The starting design was a 113-residue nanobody set against a bacterial SnoaL-like domain-containing protein, where it lay across a helix and a neighbouring strand. All structures and effects on binding described here were computed with a model, and none was measured.

The target sequence: MALTEQKFKTWLSAYGRAWEARDGTAFAKLFADNALYYWTPFAEPKKGPAEIAAAFLAASNGQREIDFGARVLYVQAQLGAAHWSCAFTRARTGRRVHLDGVLVVQFDDGGKALSLREWWHTDER

The starting nanobody, numbered sequentially rather than by an antibody scheme: QVQLQESGGGLVQPGGSLRLSCAASGTSVSSYGMGWYRQAPGKERELVASIYSDGITKYAESVEGRFTISRDNVKNTLYLQMNSLKPEDTAMYYCRDKPYNSWGQGTQVTVSS

The binder's CDR2 loop followed the target helix, meeting Lys9, Ser13, Arg17 and Glu20. Its CDR3 loop covered the target strand from Asp67 to Arg71, helped by Tyr32 of CDR1 and Tyr37 of the framework. Each round made one or more mutations in the best binder so far, called the template.

Round 1 changed Lys98 to Phe in CDR3. The lysine had formed a salt bridge with the target's Asp67, hydrogen-bonded to the backbone of Phe68 and rested against Gly69. The variant complex was predicted to hold together far less tightly than the template's. No reliable binding position emerged, probably because a phenyl ring offers neither the charge nor the hydrogen-bond donor that this polar site used.

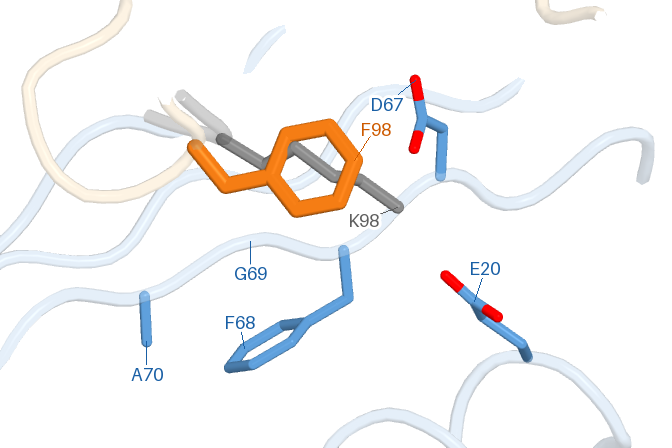
Lys98 to Phe, laid onto the template's pose near target Asp67, Phe68 and Gly69, with the old side chain gray, the new one orange and target residues blue. In every panel, a dashed line is a polar contact in that particular model; a bond that most other predictions lack is treated as absent in the text.

Round 2 changed Ile56 to Val, at a CDR2 position that leaned on target Arg17. The variant's predicted binding roughly matched the template's, and it was not kept. Valine still touched Arg17, so the extra carbon of isoleucine seemed dispensable.

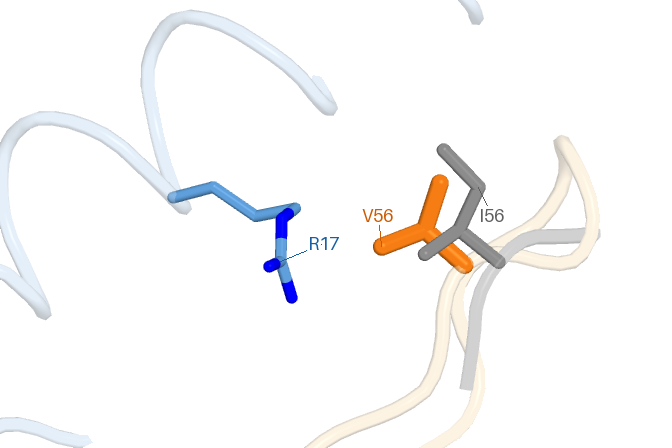
Ile56 to Val beside target Arg17.

Round 3 combined Ser30 to Glu in CDR1 with Lys58 to Tyr in CDR2. The serine had only grazed target Lys9, while the binder's lysine had a salt bridge with target Glu20. The pair counted as a heavy loser for predicted binding. The binder could not be placed with confidence. Loss of the salt bridge was a plausible cause, but this round alone could not separate the mutations.

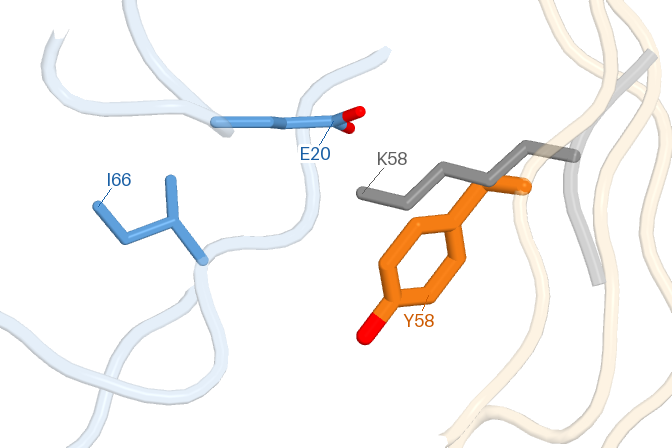
Lys58 to Tyr near target Glu20 and Ile66.

Round 4 paired Tyr32 to Phe in CDR1 with Asp54 to Pro in CDR2. The tyrosine had lain against target Arg71. The aspartate had formed a salt bridge with target Arg17, and had touched target Ser13 and hydrogen-bonded to it through its own backbone. Predicted affinity went sharply down, and no dependable pose remained. Proline has neither a charge nor a backbone NH, which made it the likelier culprit, although neither mutation was tested alone.

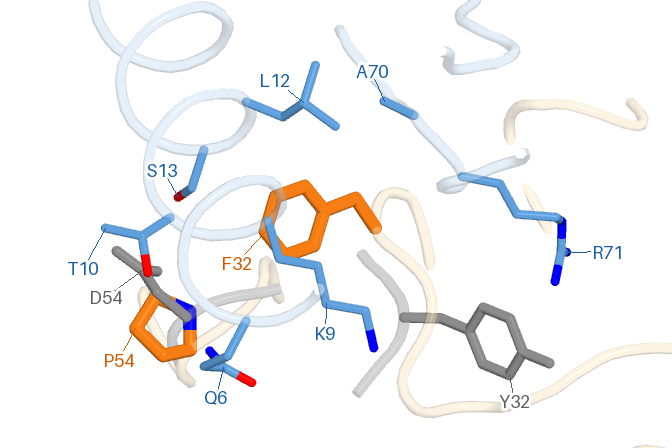
Tyr32 to Phe and Asp54 to Pro, with target Lys9, Ser13, Ala70 and Arg71.

Round 5 changed Gly33 to Tyr in CDR1, where the glycine had scarcely reached target Ala70. The mutation was about neutral for predicted binding and was set aside. The ring lay against target Leu12, Phe68, Gly69 and Ala70, and the residue hydrogen-bonded to the target backbone at Leu12 and Ser13. Binder Tyr32 gained a hydrogen bond to target Arg71, while binder Ser53 lost its bond to target Ser13. The contacts did not explain why so much added packing brought no benefit.

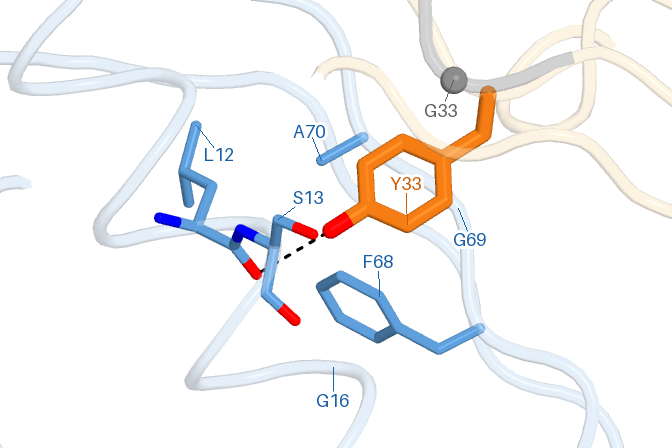
Gly33 to Tyr among target Leu12, Ser13, Phe68, Gly69 and Ala70.

Round 6 changed Lys58 to Tyr alone, replacing the salt-bridge partner of target Glu20. The modelled complex seemed far more loosely bound, and its geometry was uncertain. This mutation was therefore enough to produce a loss like that of round 3, presumably because a bulky, neutral ring could not stand in for a flexible cation.

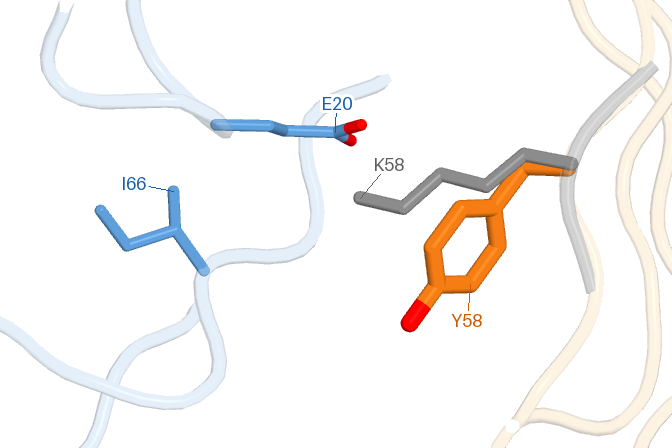
Lys58 to Tyr, laid onto the template's pose near target Glu20 and Ile66.

Round 7 changed Ser53 to Asn in CDR2. The serine had touched target Lys9 and hydrogen-bonded to its backbone and to target Ser13. The variant was predicted to bind about as tightly as the template, which stayed in place. Asparagine still touched Lys9 but bonded to the backbone of target Ala70, apparently an even exchange of polar contacts.

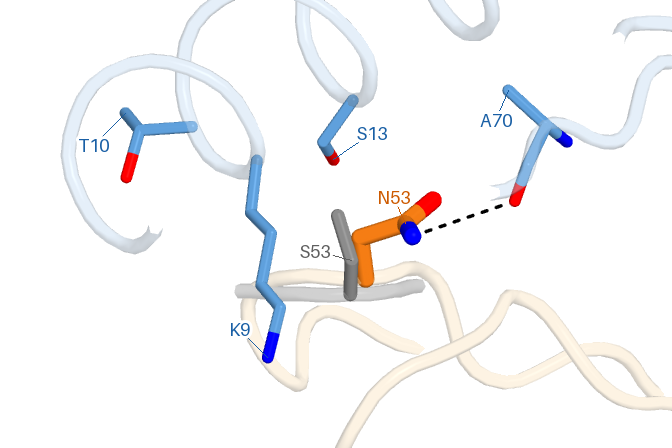
Ser53 to Asn with target Lys9, Ser13 and Ala70.

Round 8 changed Asp54 to Tyr, at the CDR2 position that engaged target Ser13 and Arg17. In predicted binding, the variant fell far short of the template. It found no convincing pose. Both replacements tried here removed the negative charge facing Arg17, suggesting that the salt bridge helped to locate the starting design.

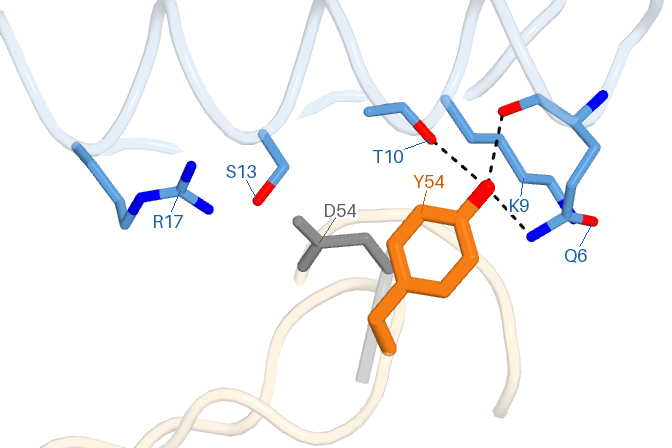
Asp54 to Tyr near target Thr10, Ser13 and Arg17.

Round 9 changed Tyr52 to Phe in CDR2. The tyrosine had pressed against target Arg17 and Glu20 and hydrogen-bonded to the latter. This mutation was a loser for predicted binding, though a less severe one than in the preceding round. The binder's placement became uncertain. Since only the hydroxyl had been removed, its bond to Glu20 probably mattered.

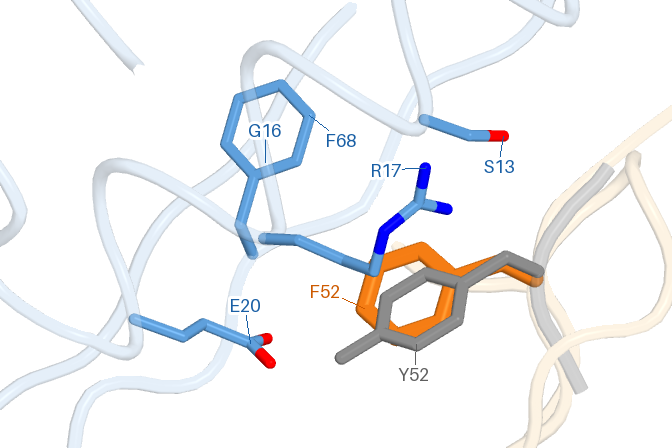
Tyr52 to Phe beside target Arg17 and Glu20.

Round 10 changed Lys98 to Gln, returning to the CDR3 contact with target Asp67, Phe68 and Gly69. Computed affinity dropped steeply, and no trustworthy pose was found. Glutamine can donate hydrogen bonds but, like phenylalanine, is uncharged, so the site appeared to need a positive charge.

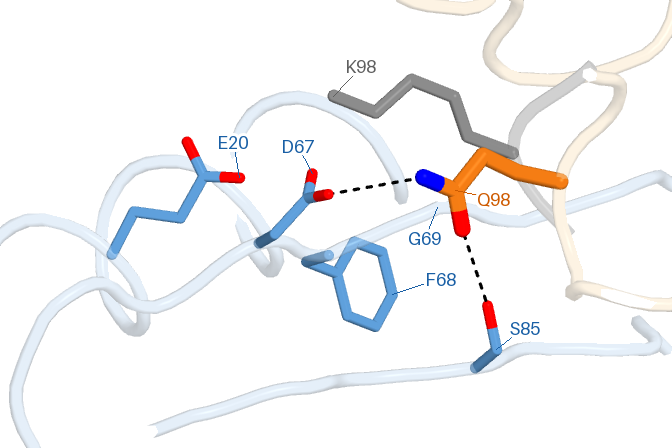
Lys98 to Gln with target Glu20, Asp67, Phe68 and Gly69.

Round 11 changed Pro99 to Tyr in CDR3. The proline had sat against target Gly69, Ala70, Arg71 and His83. The mutation was a gain for predicted binding, and the variant became the template. The binder shifted, with Tyr99 contacting target Lys9, Ala70, Arg71 and Val72 and hydrogen-bonding to Glu5 and the Val72 backbone. Binder Tyr32 now reached target Leu12, Ser13 and the Ala70 backbone, while binder Ser53 lost its hold on target Lys9 and Ser13. The benefit probably came from a side chain long enough to span strand and helix, together with the reseating of Tyr32.

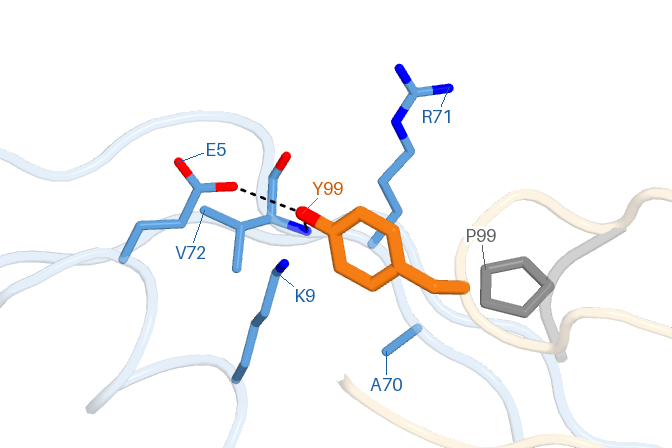
Pro99 to Tyr, with the old binder laid onto the new pose, near target Glu5, Lys9, Arg71 and Val72.

Round 12 changed Gly33 to Val, at a CDR1 position that had no consistent target contact in the shifted pose. The modelled complex seemed more tightly bound, and Val33 joined Tyr99 in the template. Valine nestled against target Ser13. Hydrogen bonds appeared from the backbone of binder Ser31 to target Gln6 and from binder Lys98 to the backbone of target Phe68, although binder Lys58 lost its packing against target Glu20. A compact side chain may have filled a gap and steadied the loop. Tyrosine had been tried here in the earlier pose, so the two results were not a clean comparison of size.

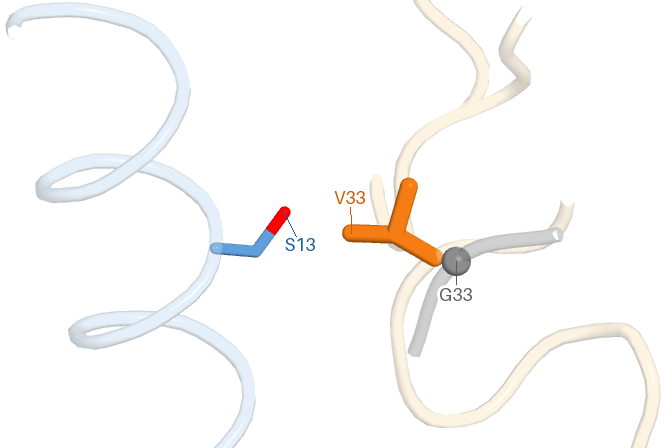
Gly33 to Val beside target Ser13.

Round 13 changed Tyr100 to Arg in CDR3, where the tyrosine had rested on target Arg71. The resulting complex was predicted to be less tight than the template's. The new arginine lay close to Arg71, probably replacing favorable aromatic packing with repulsion between like charges.

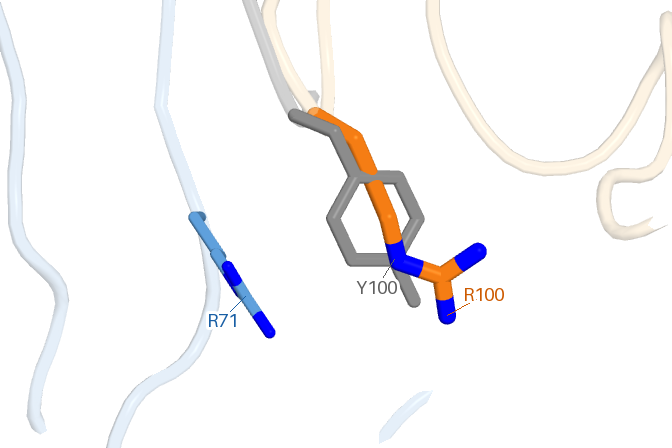
Tyr100 to Arg beside target Arg71.

Round 14 changed Tyr100 to Leu, at the same contact with target Arg71. The variant underperformed the template in predicted binding. Leucine merely brushed target Lys9, Ala70 and Arg71. Some contacts formed elsewhere, but binder Ser31 let go of target Gln6, and binder Tyr32 lost target Leu12 and its bond to Ala70. Taken with round 13, this suggested that a flat aromatic ring suited Arg71 better than a cation or a branched hydrocarbon.

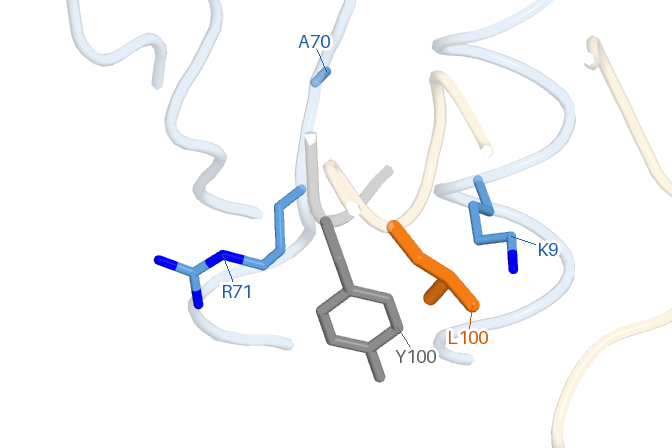
Tyr100 to Leu with target Lys9, Ala70 and Arg71.

Round 15 combined Ser31 to Thr in CDR1 with Ile56 to Pro in CDR2. The serine's backbone had hydrogen-bonded to target Gln6, and the isoleucine had touched target Arg17. The pair was a winner for predicted binding, and both entered the template. Threonine kept the bond and added packing against Gln6, while proline maintained the Arg17 contact. Binder Ser53 again bonded to target Ser13, and binder Lys58 bonded to the backbone of target Ile66. The added methyl group, a stiffer CDR2 or both might have been responsible.

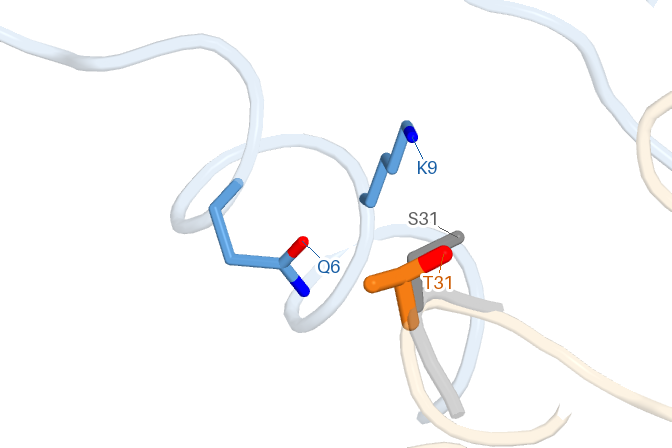
Ser31 to Thr near target Gln6 and Lys9.

Round 16 changed Tyr32 to Gln in CDR1. By now this tyrosine lay against target Lys9, Leu12, Ser13 and Ala70 and hydrogen-bonded to the Ala70 backbone. Predicted affinity fell a long way. Glutamine made no lasting contact, the pose moved, and binder Thr31 and Val33 lost their contacts with the helix. Binder Glu61 also came near the like-charged target Glu65. The ring had apparently anchored CDR1 between helix and strand in a way that a flexible amide could not.

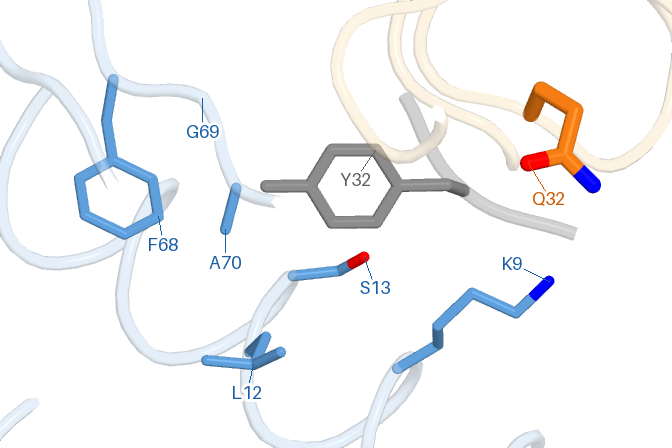
Tyr32 to Gln with target Lys9, Leu12, Ser13 and Ala70.

Round 17 paired Tyr100 to Arg with Asn101 to Asp in CDR3. The tyrosine had contacted target Arg71, and the asparagine had no regular partner on the target. Together they were a large loss for predicted binding. Arg100 again faced the positive charge of Arg71, a likely penalty, while Asp101 found no stable contact. The contacts did not explain why the loss exceeded that of round 13, and the template had changed in between.

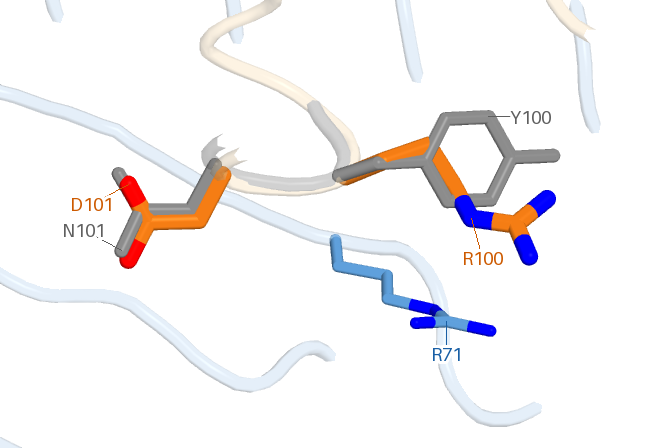
Tyr100 to Arg and Asn101 to Asp, with target Arg71.

Round 18 changed Ser53 to Leu in CDR2, where both side chain and backbone had hydrogen-bonded to target Ser13. The modelled complex seemed about as tightly bound as before, and the template was retained. Leucine kept the backbone bond and reached target Lys9 and Thr10. Binder Thr31 lost target Gln6, however, and binder Tyr32 lost target Lys9, so gains and losses may have cancelled.

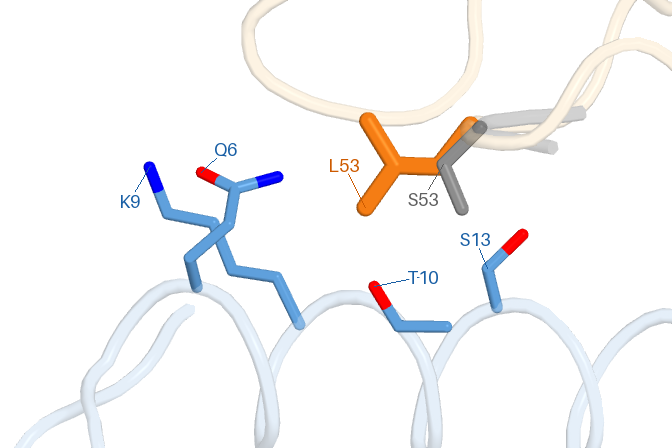
Ser53 to Leu near target Gln6, Lys9, Thr10 and Ser13.

The best design was thus the template from round 15, carrying Ser31 to Thr, Gly33 to Val, Ile56 to Pro and Pro99 to Tyr. It had a confidently modelled interface and was predicted to bind far better than the starting design.

Its sequence: QVQLQESGGGLVQPGGSLRLSCAASGTSVSTYVMGWYRQAPGKERELVASIYSDGPTKYAESVEGRFTISRDNVKNTLYLQMNSLKPEDTAMYYCRDKYYNSWGQGTQVTVSS

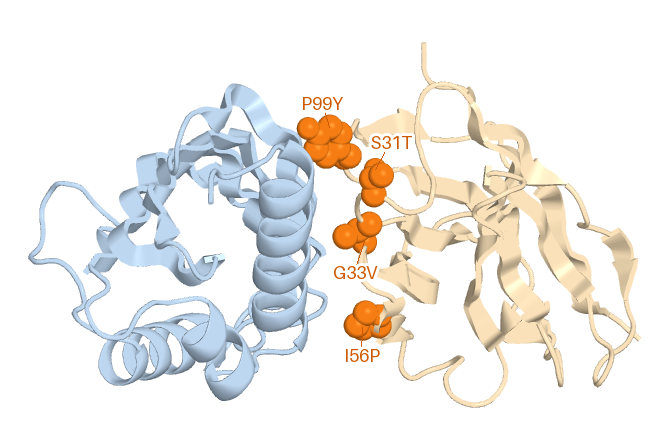
The whole final complex, with the target pale blue, the binder pale orange and the side chains that differ from the start as orange spheres.

Against this target, the predictions favored a binder that combined matched charges with aromatic packing. The target's acidic Glu20 and Asp67 were best met by lysines at binder positions 58 and 98, supported in the final model by a salt bridge from binder Arg96 and hydrogen bonds from binder Tyr37 and Tyr52. Binder Asp54 was favored opposite target Arg17 in the starting pose, though it was not among the final contacts. Tyrosines were preferred at binder positions 32 and 99, where they joined the target's helix to its strand, and at 100, against target Arg71.

Around that core, the predictions favored a compact valine at binder position 33, and Thr31 with Pro56 as a pair, while position 53 tolerated both polar and hydrophobic side chains. They argued against neutralizing the binder's salt-bridging residues, removing the hydroxyl of Tyr52, giving up the ring at 32 or 100, or placing a positive charge beside target Arg71. Added contacts alone did not ensure better predicted binding, particularly when others were lost nearby.